Q: The target is a gamma-glutamylcyclotransferase family protein from Bacillota: MKEKIFVYGTLRKGMYNHELYLKDKNSFIGTGFVKGKLMTLKNKSYPALLLEGNDLILGEIHEVDNSIVDQLDELESYFGENNIDNEYNKIVCDIFDEDGQVIDQIPVYVYNIYNSANVKLLDAVIISGDFVKYSQNI

The starting nanobody, numbered sequentially along its chain, is: QVQLQESGGGLVQPGGSLRLSCAASGDISGAIAYGWYRQSPGKQRELVATIFNGGTTRHVYSVKGRFTISRENAKNAWYLQMNSLKPEDTGVYYCHAQVGKNLLSWGQGTQVTVSS

Here is the predicted structure of the unmutated complex.
Amino acid sequence: MKEKIFVYGTLRKGMYNHELYLKDKNSFIGTGFVKGKLMTLKNKSYPALLLEGNDLILGEIHEVDNSIVDQLDELESYFGENNIDNEYNKIVCDIFDEDGQVIDQIPVYVYNIYNSANVKLLDAVIISGDFVKYSQNI
Amino acid sequence: QVQLQESGGGLVQPGGSLRLSCAASGDISGAIAYGWYRQSPGKQRELVATIFNGGTTRHVYSVKGRFTISRENAKNAWYLQMNSLKPEDTGVYYCHAQVGKNLLSWGQGTQVTVSS
Repeated sequence: MKEKIFVYGTLRKGMYNHELYLKDKNSFIGTGFVKGKLMTLKNKSYPALLLEGNDLILGEIHEVDNSIVDQLDELESYFGENNIDNEYNKIVCDIFDEDGQVIDQIPVYVYNIYNSANVKLLDAVIISGDFVKYSQNI
Repeated sequence: QVQLQESGGGLVQPGGSLRLSCAASGDISGAIAYGWYRQSPGKQRELVATIFNGGTTRHVYSVKGRFTISRENAKNAWYLQMNSLKPEDTGVYYCHAQVGKNLLSWGQGTQVTVSS
């Protein structure tokens, strides 16, 4: 059984978690955007997506087997719906093209702002909305 | 806090060899992967080689067969053996370790220069 996922951070092509979890195990479908805010986290190499705001956050659509989804849930510390201890919540989001049209509705790992320890780690906005570009220029 | 220190770089002629070392101080228990990035002049930083906690290795295509990553568990250290060096391998090499989702990459790097 296969599922689509939208990735915007360390699971994007060229990033270290793509190499560990997706490379040679996925079908790349295309790129798109989710609306929100992309932020850095204090002392972390990975970003946080917040669904507040209207920035266009660049990401990739990949299709993977359910066994890969289980590994990604573990990586993202997603323990199930409505769990305050989640680092990221898995939320079905509208995916947009460059013209602002919704092209799909796909699960996304969204930073859990309902956990106060998580909120304390929020750092700076990645203004470009492109984590890979940000990571390669720092 | 974990500190990583690279060593073993230098100037070498094409076809030569170098061995890079990474030493970690501090707690890297729970690390799942160890590796090396490089940044060449005028190019984006790229992952060079990774060794996983279970011993499996991966190398980027351009260095496969020439570079070998290895790890010494007892010393919190890992190494990059670089053989058959080419001018294209010139750059600053950085080691890293992955703990959970986070990639720890804090050394100053070690310069490798391959020129005739």

A: All structures and binding effects discussed here are computed predictions, not laboratory measurements.

Q: In the binder, Phe52 rests on target Leu20, Lys101 forms a salt bridge with target Glu76, and Leu103 contacts target Tyr16 and Ser45. Does a variant with F52M, K101V and L103P retain, exceed or fall short of the starting design's binding?

A: It is predicted to fall short, with no reliable placement on the target. Valine cannot form the salt bridge and proline constrains the backbone, so either may contribute. The starting design remains the current lead.

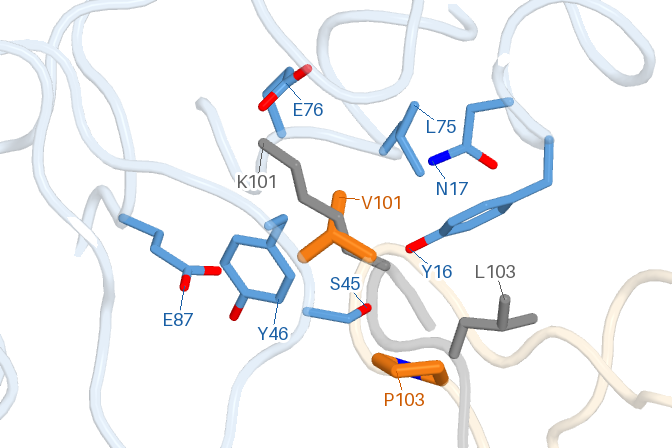
K101V and L103P near target Tyr16, Ser45 and Glu76, with old side chains gray, new ones orange and target residues blue. In every panel, a dashed line is a polar contact in that particular model; the text follows the consensus of the predictions, so the two can differ.

Q: Assume N102D, L103I and L104F are introduced in CDR3. Asn102 hydrogen-bonds to target Asn43 and Ser45, Leu103 lies against target Tyr16, and Leu104 has no lasting contact. Is binding predicted to drop?

A: No, it's predicted to rise sharply, making this the current lead. The binder shifts: Asp102 bonds to target Ser45's backbone and side chain, Ile103 disengages, and Phe104 meets target Tyr16. Binder Ile32 also gains target Glu74 and Leu75, while binder Gln44 loses target Gln136. Aromatic packing may favor the new pose, though no swap is isolated.

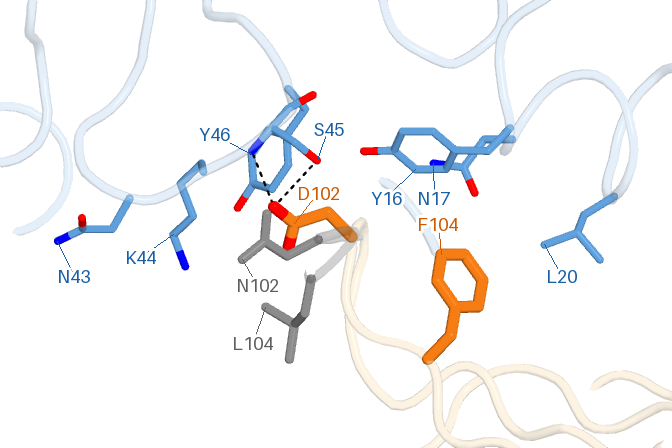
N102D and L104F beside target Tyr16, Ser45 and Tyr46.

Q: Binder Thr50 grazes target Leu20, Asn53 hydrogen-bonds to target Glu74, and Phe104 sits on target Tyr16. If T50S, N53D and F104V were the only differences from the current lead, would binding remain the same?

A: No, predicted binding decreases greatly, and no dependable pose emerges. Aspartate may repel Glu74, and valine may be too short to cover Tyr16.

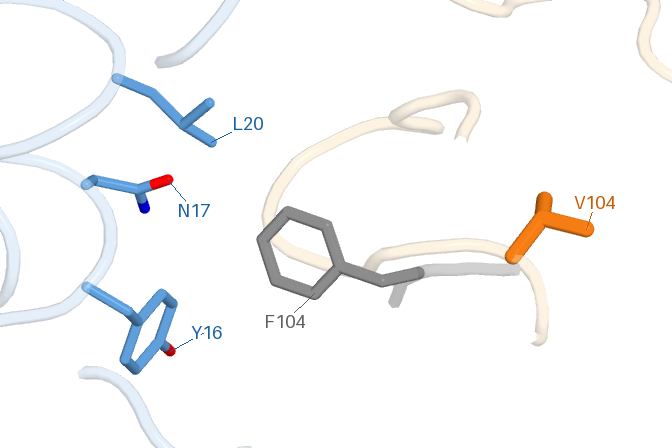
F104V, overlaid on the earlier pose, near target Tyr16, Asn17 and Leu20.

Q: Is binding preserved, improved or reduced following N53Y, K101I and F104W? Asn53 bonds to target Glu74, Lys101 pairs with target Glu76, and Phe104 contacts target Tyr16.

A: Greatly reduced, in the prediction, with the pose uncertain. Isoleucine gives up the charge pair, and the two larger rings may crowd the interface.

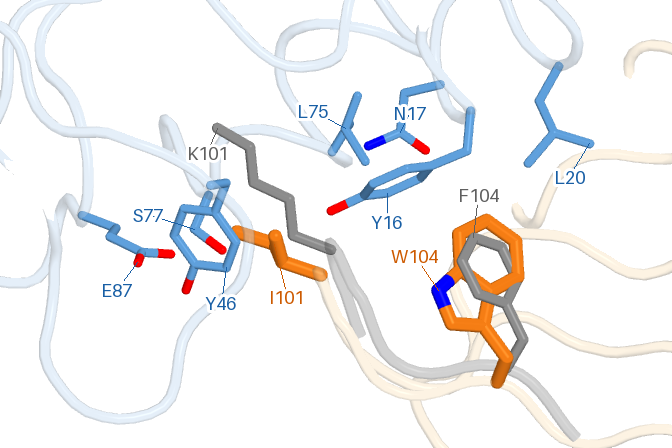
K101I and F104W, overlaid on the earlier pose, near target Tyr16, Tyr46 and Leu75.

Q: Binder Ala33 brushes target Tyr21, while Asn53 and Asp102 hydrogen-bond to target Glu74 and Ser45, respectively. Does a variant with A33G, N53S and D102N retain, exceed or fall short of the current lead's binding?

A: It is predicted to fall far short, without a trustworthy pose. Glycine may loosen CDR1 and serine may miss Glu74. Asparagine at 102 bonds to Ser45 in the starting design, so its role here is unclear.

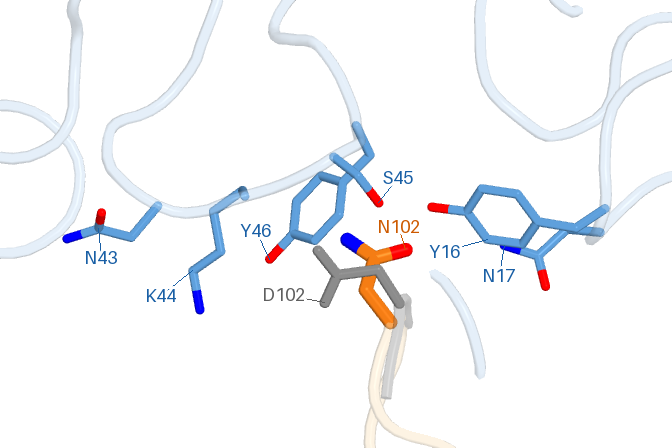
D102N, overlaid on the earlier pose, near target Tyr16, Ser45 and Tyr46.

Q: Assume T50S, N53D and D102K are introduced, where the old residues meet target Leu20, Glu74 and Ser45, respectively. Is binding predicted to drop?

A: Yes, it's predicted to drop steeply, and the placement is unresolved. Lysine cannot accept hydrogen bonds as aspartate does, which could disrupt the link to Ser45. Repulsion between binder Asp53 and target Glu74 is again possible.

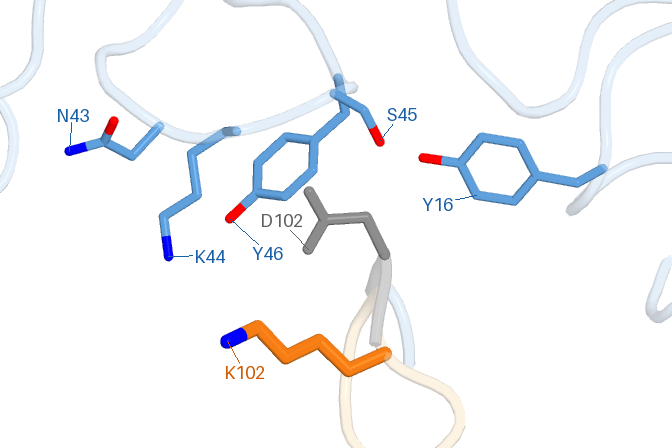
D102K, overlaid on the earlier pose, near target Lys44, Ser45 and Tyr46.

Q: Binder Ile32 leans on target Glu74 and Leu75, Phe52 on target Tyr21 and Gln71, and Lys101 on target Tyr46 and Leu75. If only I32W, F52A and K101I were made, would binding remain the same?

A: No, computed binding decreases sharply, with no clear pose. Added bulk at 32, a missing ring at 52 and the lost salt bridge at 101 are all plausible causes.

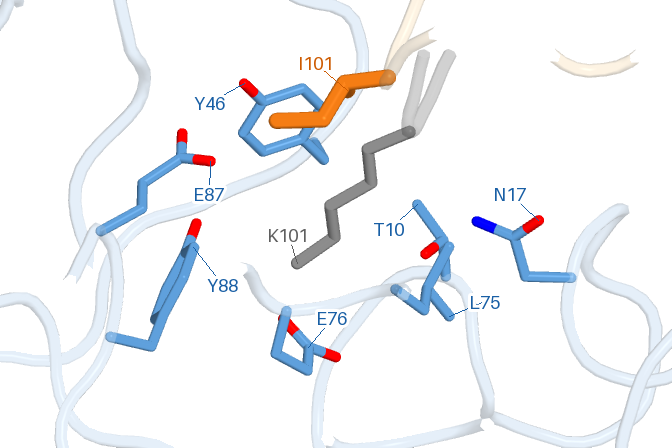
K101I, overlaid on the earlier pose, near target Tyr46, Leu75 and Glu76.

Q: Binder Thr56 skims target Gln71, Thr57 has no stable partner, and Gln98 hydrogen-bonds to target Asn17 and Tyr21. Is binding preserved, improved or reduced following T56H, T57Y and Q98I?

A: Predicted binding is much reduced, and the binder finds no convincing position. Isoleucine's side chain cannot make glutamine's hydrogen bonds, a likely cost, though the CDR2 swaps may also matter.

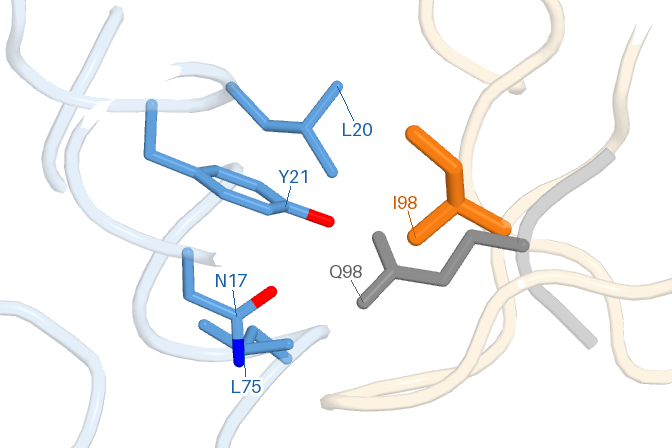
Q98I, overlaid on the earlier pose, near target Asn17 and Tyr21.

Q: Arg58 in CDR2 hydrogen-bonds to the backbone of target Leu20 and Lys23 and lies against target Lys25. Does the R58Y variant retain, exceed or fall short of the current lead's binding?

A: It is predicted to exceed it, and becomes the current lead. Tyr58 loses the hydrogen bonds but still lies against Lys25. A neutral ring probably suits that lysine better than another positive charge does.

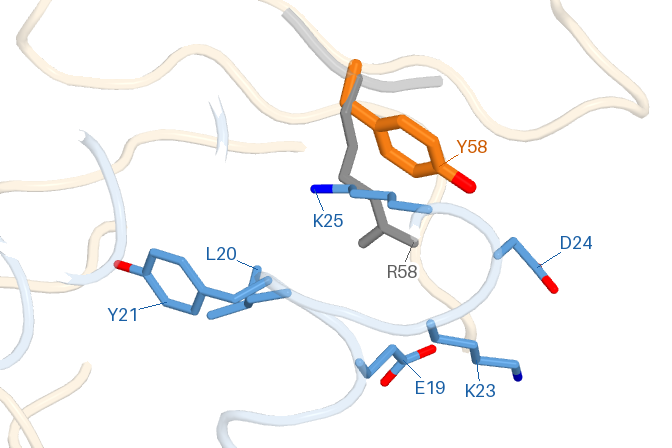
R58Y beside target Leu20, Lys23 and Lys25.

Q: Assume K101M, D102T and F104V are introduced, replacing the CDR3 residues that engage target Glu76, Ser45 and Tyr16, respectively. Is binding predicted to drop?

A: Yes, it's predicted to drop heavily, leaving no reliable pose. Methionine resembles lysine's stem but lacks its charge, and valine lacks a ring, so several anchors may weaken together.

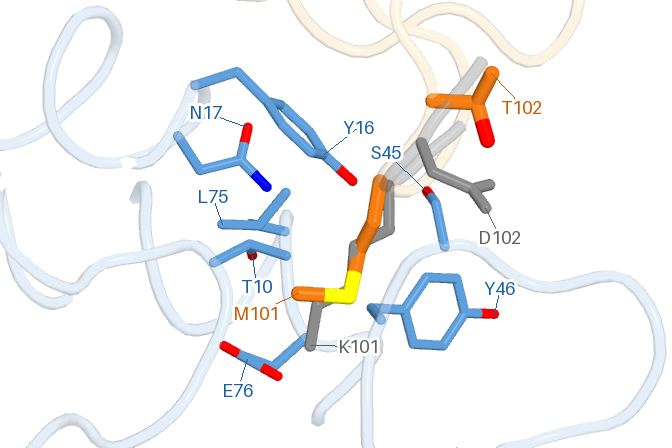
K101M and D102T near target Ser45, Tyr46 and Glu76.

Q: In CDR1, Ile32 contacts target Glu74 and Leu75, Ala33 just reaches target Tyr21, and Tyr34 has no consistent contact. If I32L, A33I and Y34K were the only differences, would binding remain the same?

A: No, it is expected to increase, and this becomes the current lead. Leu32 keeps the same partners, Ile33 nestles against target Leu20 and Tyr21, and Lys34 stays unengaged. Binder Leu47 loses contact with target Leu20. Fuller hydrophobic packing at 33 may explain the gain, but the swaps come together.

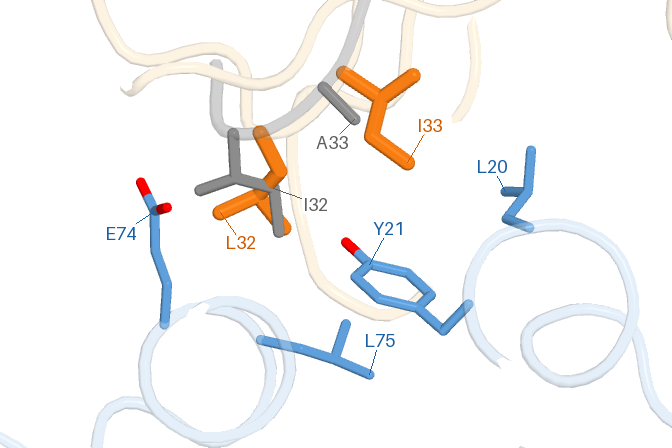
I32L and A33I beside target Leu20, Tyr21, Glu74 and Leu75.

Q: Is binding preserved, improved or reduced following L32K, T50I and H96I? Leu32 sits against target Glu74 and Leu75, while Thr50 grazes target Leu20 and binder His96 presses on it.

A: Strongly reduced, by prediction, with no settled pose. Lysine's charge may suit Leu75 poorly despite the nearby glutamate, and branched isoleucines may fit badly around Leu20.

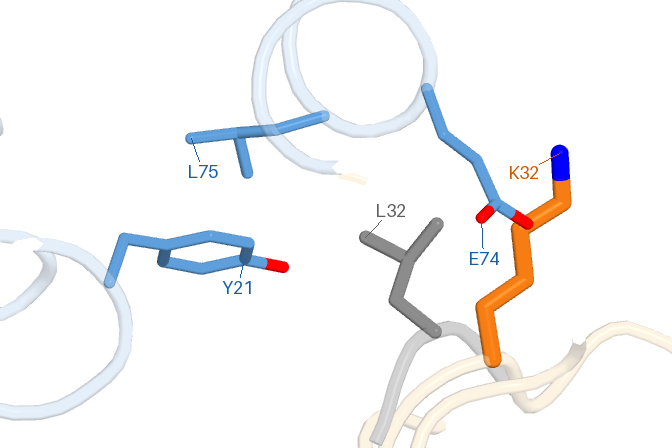
L32K, overlaid on the earlier pose, near target Tyr21, Glu74 and Leu75.

Q: Binder Thr50 brushes target Leu20, Phe52 meets target Tyr21 and Gln71, and Phe104 covers target Tyr16 and Leu20. Does a variant with T50Q, F52L and F104M retain, exceed or fall short of the current lead's binding?

A: Its modelled binding falls far short, and its placement is doubtful. Removing both rings plausibly weakens packing against the target's tyrosines.

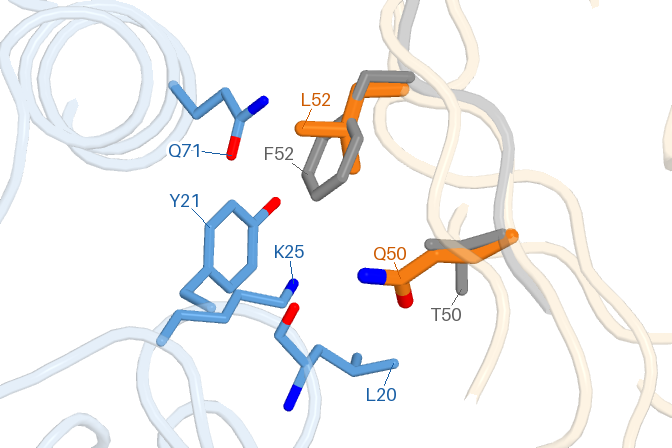
F52L and T50Q, overlaid on the earlier pose, near target Leu20, Tyr21 and Gln71.

Q: Assume I33P, T56L and F104V are introduced. Ile33 contacts target Leu20 and Tyr21, Thr56 skims target Gln71, and Phe104 contacts target Tyr16 and Leu20. Is binding predicted to drop?

A: Yes, a large drop is predicted, with no credible pose. Proline may distort CDR1, and both it and valine offer Leu20 less surface.

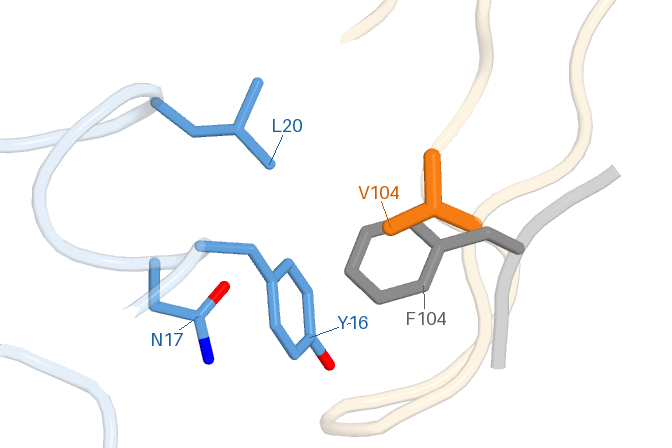
F104V near target Tyr16, Asn17 and Leu20.

Q: Binder Ile28 and Lys34 have no lasting contacts, and Thr56 only grazes target Gln71. With I28T, K34H and T56S as the only differences, would binding remain the same?

A: Yes, predicted binding stays about the same, so the current lead stands. Ser56 hydrogen-bonds to Gln71, while binder Thr28 and His34 remain unengaged, which probably explains why they are tolerated.

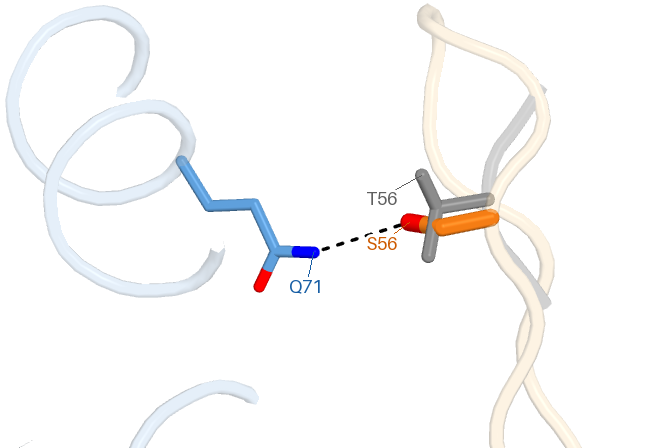
T56S beside target Gln71.

Q: Is binding preserved, improved or reduced following F52L alone, which replaces the ring lying against target Tyr21 and Gln71?

A: Greatly reduced, in the prediction. The binder shifts, and Leu52 meets target Asp70, Gln71 and Glu74 but not Tyr21. Binder Leu32 loses its packing against Glu74, binder Asn53 its hydrogen bond there, and binder Ile33 its contact with target Leu20. The ring appears to hold both CDR1 and CDR2 in position.

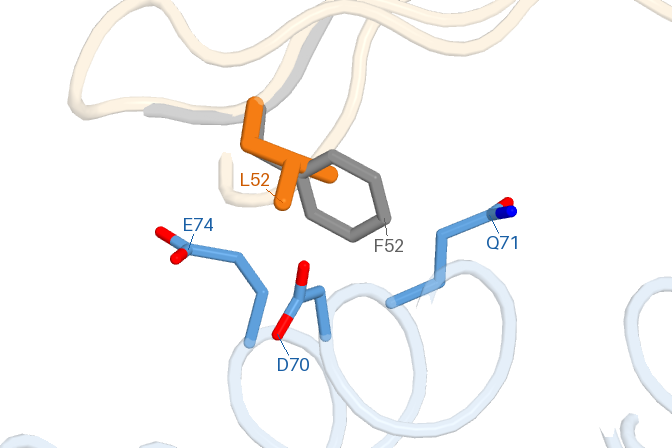
F52L, with the old binder overlaid on the new pose, near target Asp70, Gln71 and Glu74.

Q: Does T56S alone, at the light contact with target Gln71, retain, exceed or fall short of the current lead's binding?

A: It is predicted to retain it, and the current lead is unchanged. Serine again hydrogen-bonds to Gln71, perhaps gaining little because that bond replaces one to water.

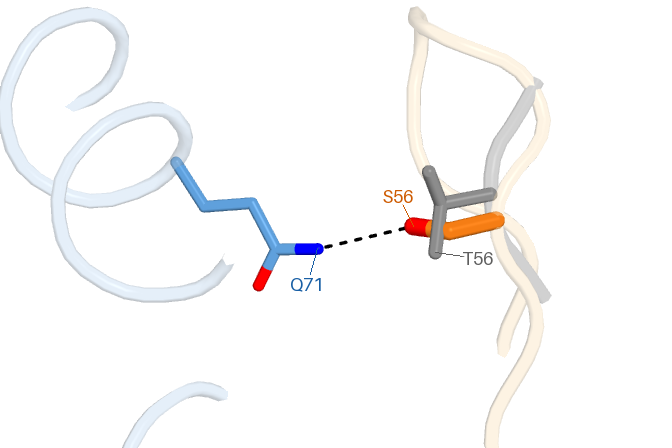
T56S next to target Gln71.

Q: Assume N53K, T56S and V99L are introduced. Asn53 hydrogen-bonds to and rests on target Glu74, Thr56 brushes target Gln71, and Val99 has no stable contact. Is binding predicted to drop?

A: No, it's predicted to rise, and all three swaps carry forward. Lys53 only grazes Glu74, Ser56 bonds to Gln71, and Leu99 stays unengaged. Since T56S alone is neutral, the other swaps probably matter, perhaps through charge attraction or loop shape, but the contacts don't explain the gain.

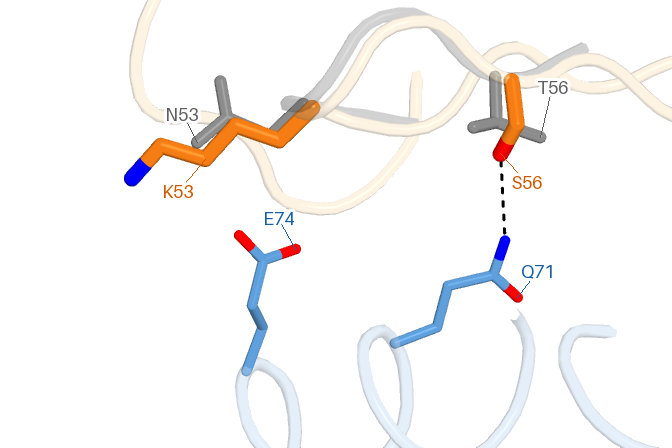
N53K and T56S beside target Gln71 and Glu74.

Q: Which design is best overall?

A: That last variant, which has a confidently modelled interface and far better predicted binding than the start. It carries I32L, A33I, Y34K, N53K, T56S, R58Y, V99L, N102D, L103I and L104F: QVQLQESGGGLVQPGGSLRLSCAASGDISGALIKGWYRQSPGKQRELVATIFKGGSTYHVYSVKGRFTISRENAKNAWYLQMNSLKPEDTGVYYCHAQLGKDIFSWGQGTQVTVSS

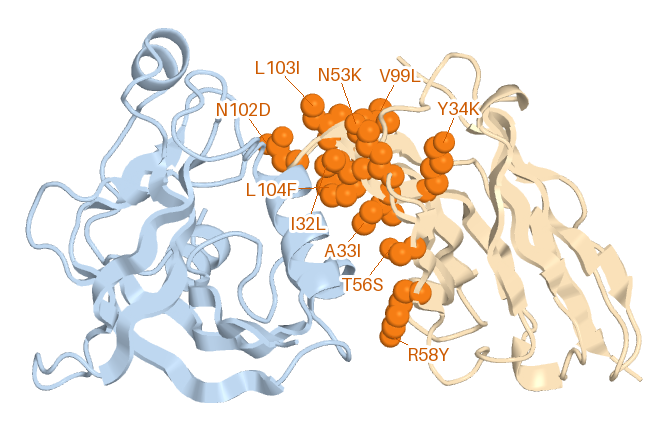
The final complex, with the target pale blue, the binder pale orange and side chains that differ from the start as orange spheres.

Q: What does this target want from a binder?

A: The predictions favor hydrophobic cover over target Tyr16, Leu20, Tyr21 and Leu75, supplied by phenylalanines at binder positions 52 and 104 and aliphatic side chains at 32 and 33, with binder His96 also against Leu20. Around that patch they favor polar partners in CDR3: Gln98 for target Asn17 and Tyr21, Lys101 for target Glu76, and Asp102 for target Ser45. Beside target Lys25, they prefer tyrosine to arginine at binder position 58.

They disfavor trading away the phenylalanines, putting nonpolar residues at 98 or 101, placing aspartate at 53 beside target Glu74, and introducing proline at 33 or 103. Binder positions 28 and 34 look tolerant, and 56 accepts serine or threonine. The preferences at 52 and 58 are the firmest because single swaps support them; the others are inferred from contacts and combined swaps.